The target was a type II toxin-antitoxin system RelE/ParE family toxin from Coriobacteriales.

Target sequence: MDKLYATKKLEEICTDEKKCRRMRPDIAKGIKLRHNALETAYDLDDLTSLDLGGRWHQLHGNRKNQWAGKLTKNYRIIVEPINGSIKVTEIEKTTDKASAIKVISIEDYH

Starting minibinder: MTEEERFREVEARIREFAGSLGSPDNREFMRRALREAGRQATVPEKVAVLIAALLEVAERSNWEEAARAFRLMRQLGEVVRQ

Here is the predicted structure of the unmutated complex.
Amino acid sequence: MDKLYATKKLEEICTDEKKCRRMRPDIAKGIKLRHNALETAYDLDDLTSLDLGGRWHQLHGNRKNQWAGKLTKNYRIIVEPINGSIKVTEIEKTTDKASAIKVISIEDYH
Amino acid sequence: MTEEERFREVEARIREFAGSLGSPDNREFMRRALREAGRQATVPEKVAVLIAALLEVAERSNWEEAARAFRLMRQLGEVVRQ
């Protein structure tokens, strides 16, 4: 899936291995795994089947548009679908990625 | 293509991936997983063995190797869905 980030800091942590390990060594392994699953998945439904270790689940109430994936026992990465149009080009007809997501936050689910 | 033929194509990519891993321990782990998959009677059982192995390698490798492992896991999942 194509990804946008709510902040520059989130983008750095989620896309740069060296910065991730320096800035958030406590969750870096989880970020690596969820990053690769998000890169590989076609959409959120596909993500939940592909990345069983992420235990992806939809949030409730006023957050029902958001999904949480596991980083550690206590930390989660929060994303929401953008409904996506970002990478649909005629040249890339061999890829069926129709969805994009926004990475919203990293949260402590203590 | 048959399920077996689709599996053999993905299996060949997994063998190439295994040989390209930087860690000798990860290379040996994947070779053992490929032998274990070879001992399974059915394609779905072979796929399950290799998906579990690829996930473990992804956890123990750098980001580039983990990305390649996830793409192979997806390809294996597609073998049994058709």

All structures and binding outcomes here were computed predictions, not measurements.

## Round 1: F70W

The binder swap F70W underperformed the starting design in silico. In that parent, F70 on helix 4 lay against target L33, N36 and A37, whereas the variant could not be placed reliably. The larger indole may have fitted this patch less well than a phenyl ring.

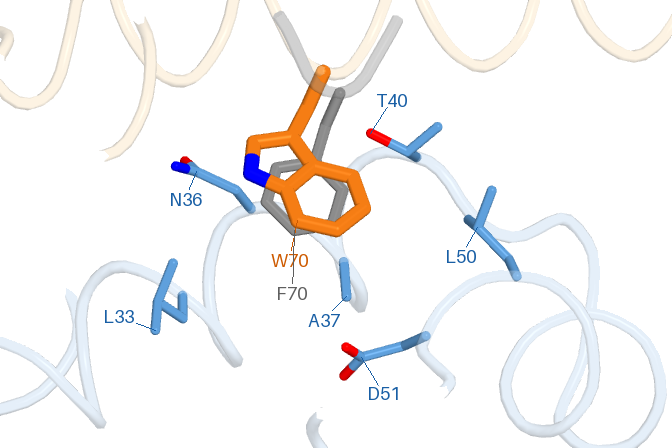
F70W beside target L33, N36 and A37, with the old side chain gray, the new one orange and target residues blue. Here and below, any dashes link polar atoms that lie close in one sampled model; the description keeps to bonds found in a majority of the models.

## Round 2: A58D

A58D brought a large predicted loss. The backbone of A58, on binder helix 3, had hydrogen-bonded to target K32, and no dependable binding mode emerged with aspartate. Such a close approach probably left little room for a larger, charged side chain.

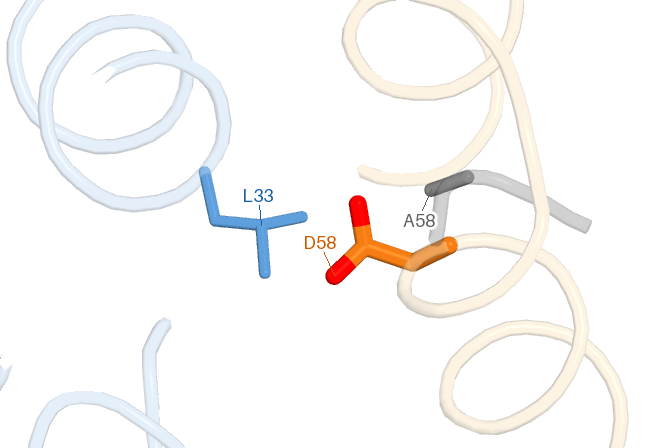
A58D next to target L33.

## Round 3: E59S+A67Q+R71T

E59S+A67Q+R71T left the prediction essentially unchanged and was not kept. On helix 3, S59 retained the backbone hydrogen bond to target K32 and contact with L33, but lost K29. On helix 4, Q67 gained a backbone bond to target N36, while T71, like the arginine, only grazed target T40. The changes may have been minor or offset one another.

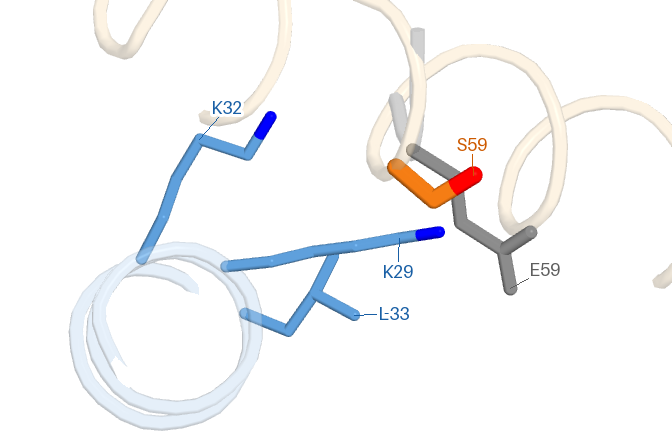
E59S with target K29, K32 and L33.

## Round 4: I51R

With I51R the modelled interface improved, and the variant became the parent. I51 on helix 3 had made no lasting contact, but arginine hydrogen-bonded to the backbone of target S49 and L50. Its length and hydrogen-bond donors likely let it engage carbonyls that isoleucine could not.

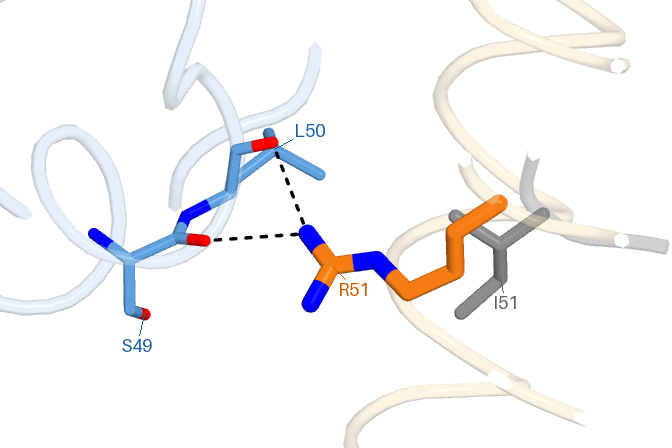
I51R with target S49 and L50.

## Round 5: R51L+E59F+A67D

R51L+E59F+A67D was expected to hurt badly, and no reliable complex was obtained. Leucine could not make arginine's bonds to target S49 and L50, F59 added bulk near target L33, and D67 put a charge near target N36 and T40. Any of these could have contributed.

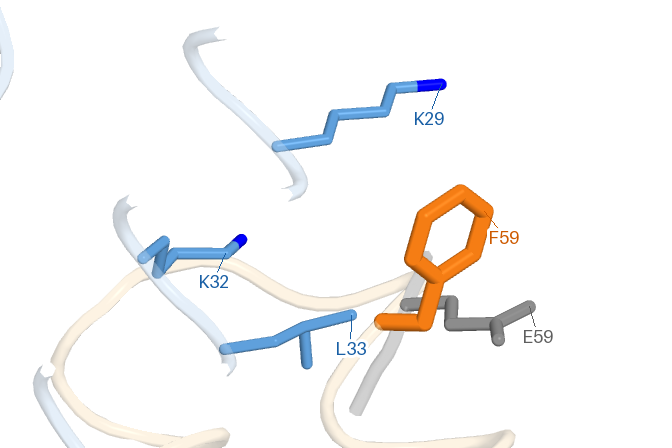
E59F beside target K29, K32 and L33.

## Round 6: A58Y

The predicted effect of A58Y was strongly negative. The parent's A58 backbone bonded to target K32, while the variant's placement was uncertain. An aromatic ring had now fared as poorly as an acid, suggesting a limit on size at this position.

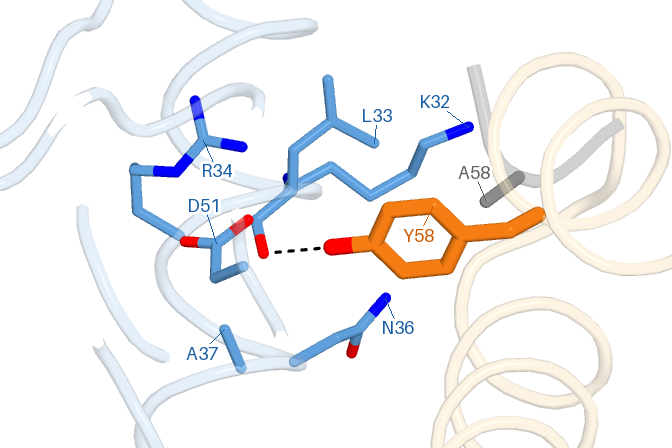
A58Y among target K32, L33, N36 and A37.

## Round 7: W63N

W63N made the modelled interface deteriorate sharply. W63, on helix 4, had nestled among target C14 through E17, C20, I31, K32 and H35, with its backbone bonded to N36. The variant found no convincing fit, probably because a small amide could not replace the broad indole surface.

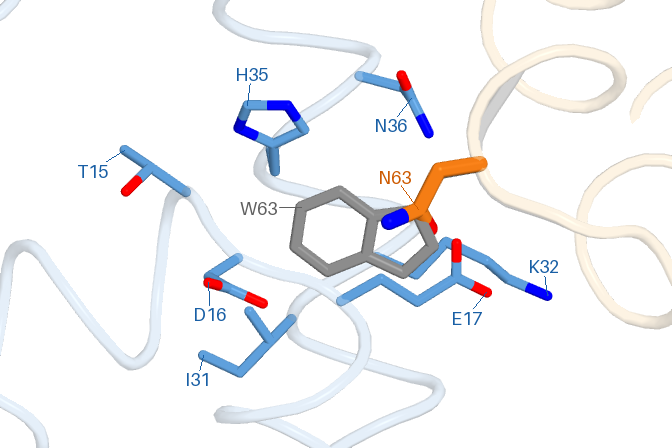
W63N laid onto the parent's pose, near target T15, E17, I31, K32 and H35.

## Round 8: A58F+A67Y+R71T

A large predicted loss followed A58F+A67Y+R71T, leaving the binding mode unresolved. In the parent, A58 bonded to target K32, A67 skimmed target N36 and T40, and R71 brushed that same threonine. Crowding at position 58 would match earlier rounds, although it was not isolated here.

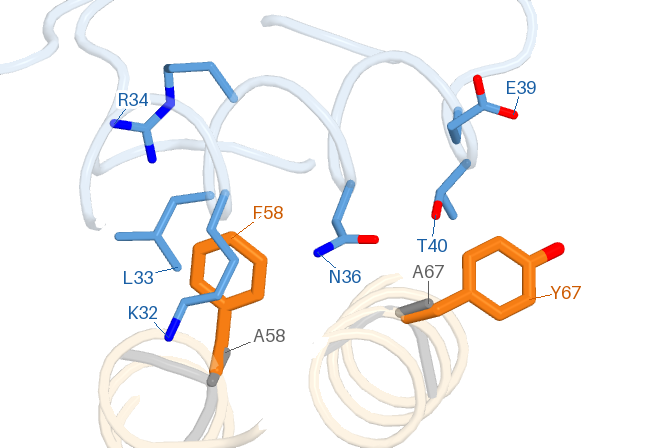
A58F and A67Y laid onto the parent's pose, near target K32, L33, N36 and T40.

## Round 9: G77L

G77L produced a large predicted gain and joined I51R in the parent. Glycine on helix 4 had no steady partner, whereas leucine rested against target S49 and L50, the residues already held by binder R51. Added nonpolar contact plausibly explained the gain, and leucine's greater helix preference may have contributed.

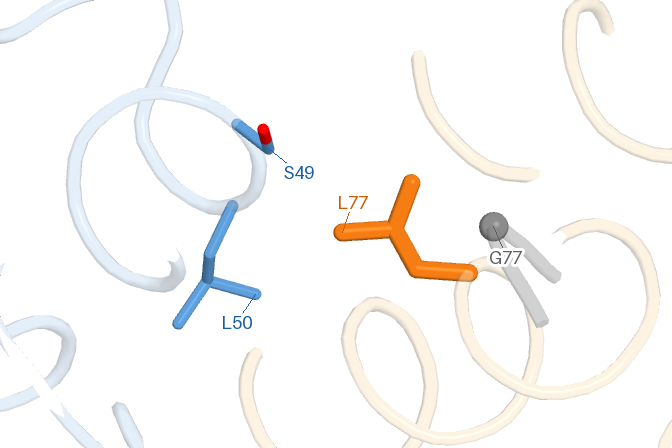
G77L with target S49 and L50.

## Round 10: F70Q

F70Q underperformed the new parent by a wide margin in silico. The ring had spanned target L33, N36, A37, T40, L50 and D51, and the glutamine variant gave no trustworthy complex. Together with F70W, this suggested that the patch needed both nonpolar character and a particular shape.

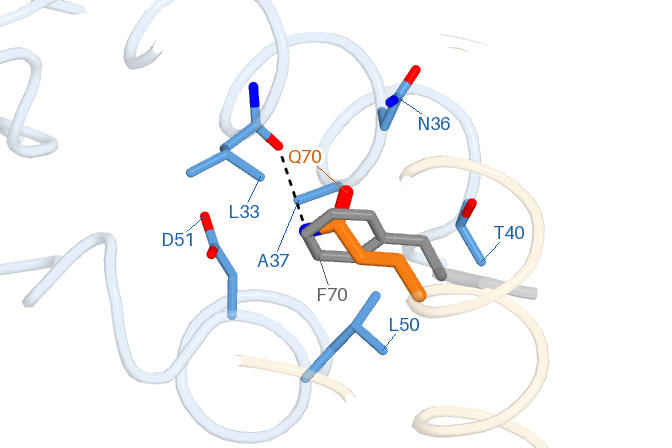
F70Q among target L33, N36, A37, T40, L50 and D51.

## Round 11: A58V+F70K+R74N

The modelled interface deteriorated greatly with A58V+F70K+R74N, and the binder could not be positioned with confidence. Valine enlarged the residue beside target K32, and lysine brought charge to the largely nonpolar site of binder F70. On helix 4, asparagine probably lacked the reach of R74, which had contacted target T40 and Y42 and bonded to the T40 backbone. Their separate effects were unknown.

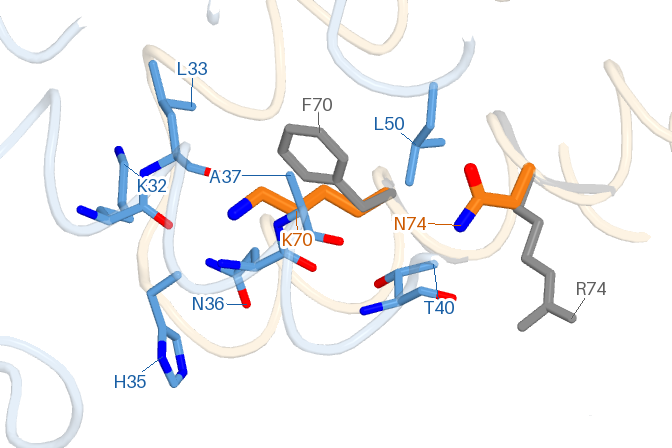
F70K and R74N laid onto the parent's pose, near target L33, N36, T40 and L50.

## Round 12: R51L+S61A+N62P

For R51L+S61A+N62P, the predicted effect was negative. R51 had bonded to the backbone of target S49, while L51 made no persistent contact. In the binder loop, A61 kept the backbone bond to target K32, and P62 stayed at the fringe of target E17 and K32. Losing the arginine was a plausible cause given round 4, but the loop swaps could also have mattered.

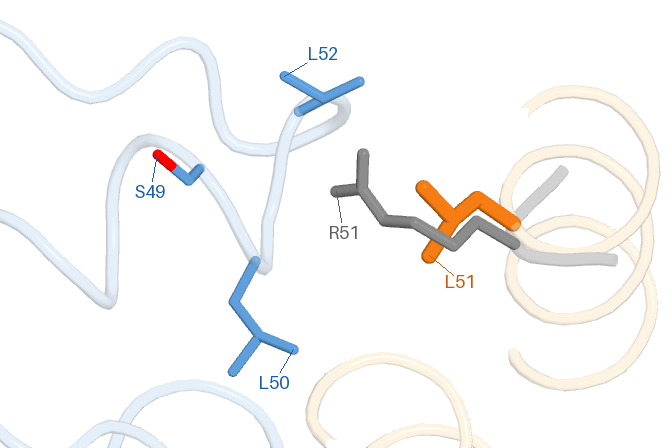
R51L with target S49, L50 and L52.

## Round 13: G22P

G22P was neutral in silico, so the parent stayed. Neither residue at this loop position engaged the target steadily. A backbone bond from binder W63 to target N36 appeared elsewhere, without evident benefit.

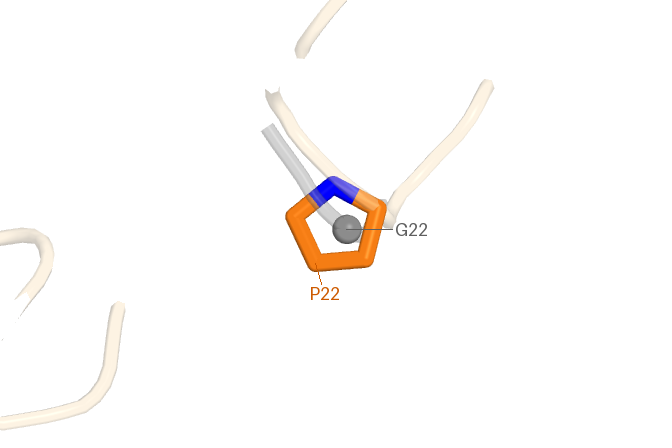
G22P, with no target residue close enough to draw.

## Round 14: N62S+A67G+M73A

N62S+A67G+M73A outperformed the parent in silico and was carried forward. All three sites touched the target only lightly before and after: loop residue 62 near target K32, and helix 4 residues 67 near target N36 and T40 and 73 near target L50. Elsewhere, binder R51 and L55 gained contact with target L52, and the W63 backbone bonded to target N36, while R74 lost its bond to the target T40 backbone. Smaller side chains may have let the helices settle differently, but no single swap could be credited.

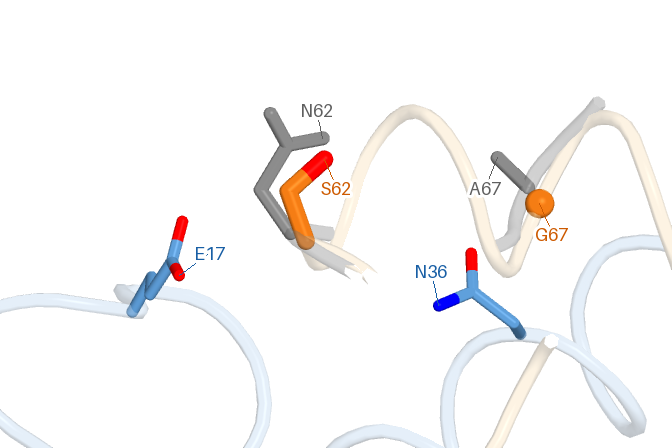
A67G and N62S with target E17 and N36.

## Round 15: W63K

W63K was expected to hurt severely. Lysine kept contact with target E17 and K32 and the backbone bond to N36, but gave up C14, T15, D16 and I31. Binder E59 lost its bond to target K32, and A66 its contact there. Binder R74 regained its bond to target T40 but lost a salt bridge to D46. As with asparagine, the missing ring surface seemed the likeliest cause.

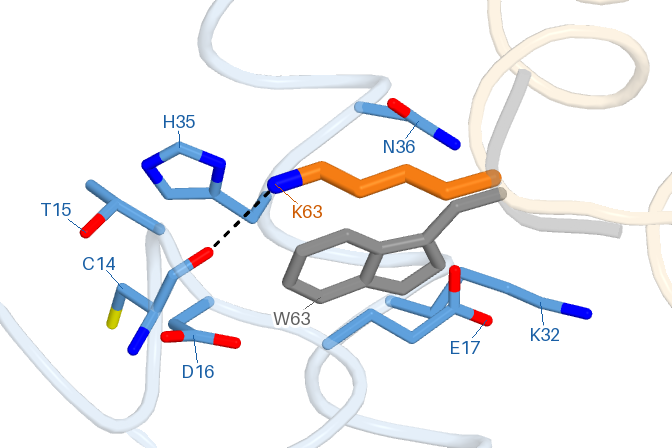
W63K among target C14, T15, D16, E17 and K32.

## Round 16: A66Q

A66Q led to a large predicted loss. The methyl group of A66, on helix 4, had sat against target K32, and the variant had no well-defined placement. Glutamine was probably too long for that space.

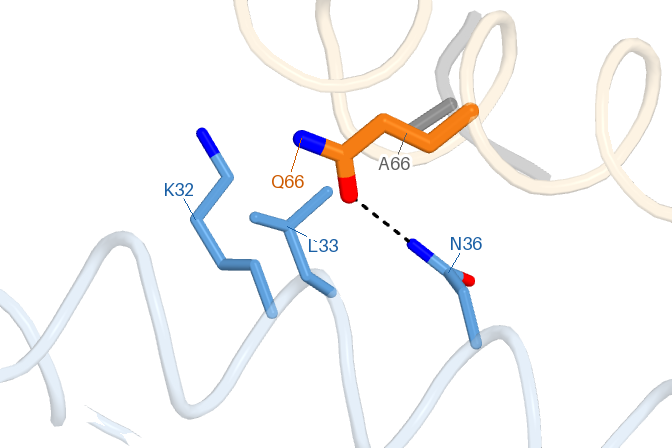
A66Q with target K32, L33 and N36.

## Final design

The best design came from round 14 and carried I51R+N62S+A67G+M73A+G77L. It far outperformed the start in silico, with a confidently modelled interface.

Final sequence: MTEEERFREVEARIREFAGSLGSPDNREFMRRALREAGRQATVPEKVAVLRAALLEVAERSSWEEAGRAFRLARQLLEVVRQ

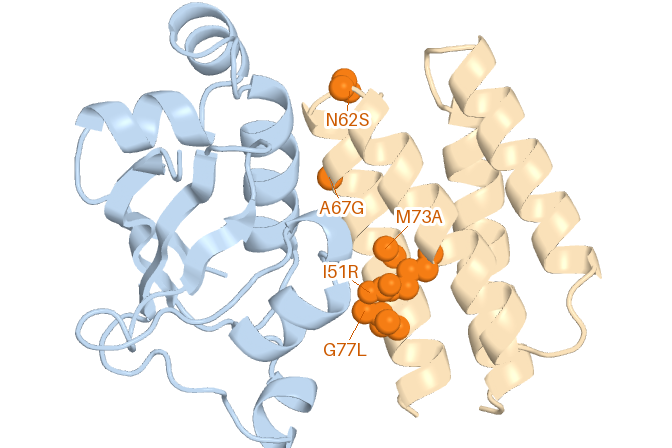
The final complex, with the target pale blue, the binder pale orange and side chains changed from the start as orange spheres.

## What the predictions favored

The predictions favored two aromatic anchors on the binder: tryptophan at 63, against target C14 through E17, I31 and K32, and phenylalanine at 70, over target L33, A37 and L50. Around target K32, they favored alanine at 58 and 66, with backbone hydrogen bonds from binder 58, 59 and 61.

The gains traceable to single swaps both involved target S49 and L50, which suited a long hydrogen-bond donor at 51 and a nonpolar leucine at 77. Smaller residues at 62, 67 and 73 were favored as a set. Binder R74 and R81 formed salt bridges with target D46 in the final model, though neither was tested alone.

The changes to avoid, by these predictions, were enlarging binder A58 or A66, replacing W63 or F70 (even F70 with a larger aromatic), and probably giving up R51.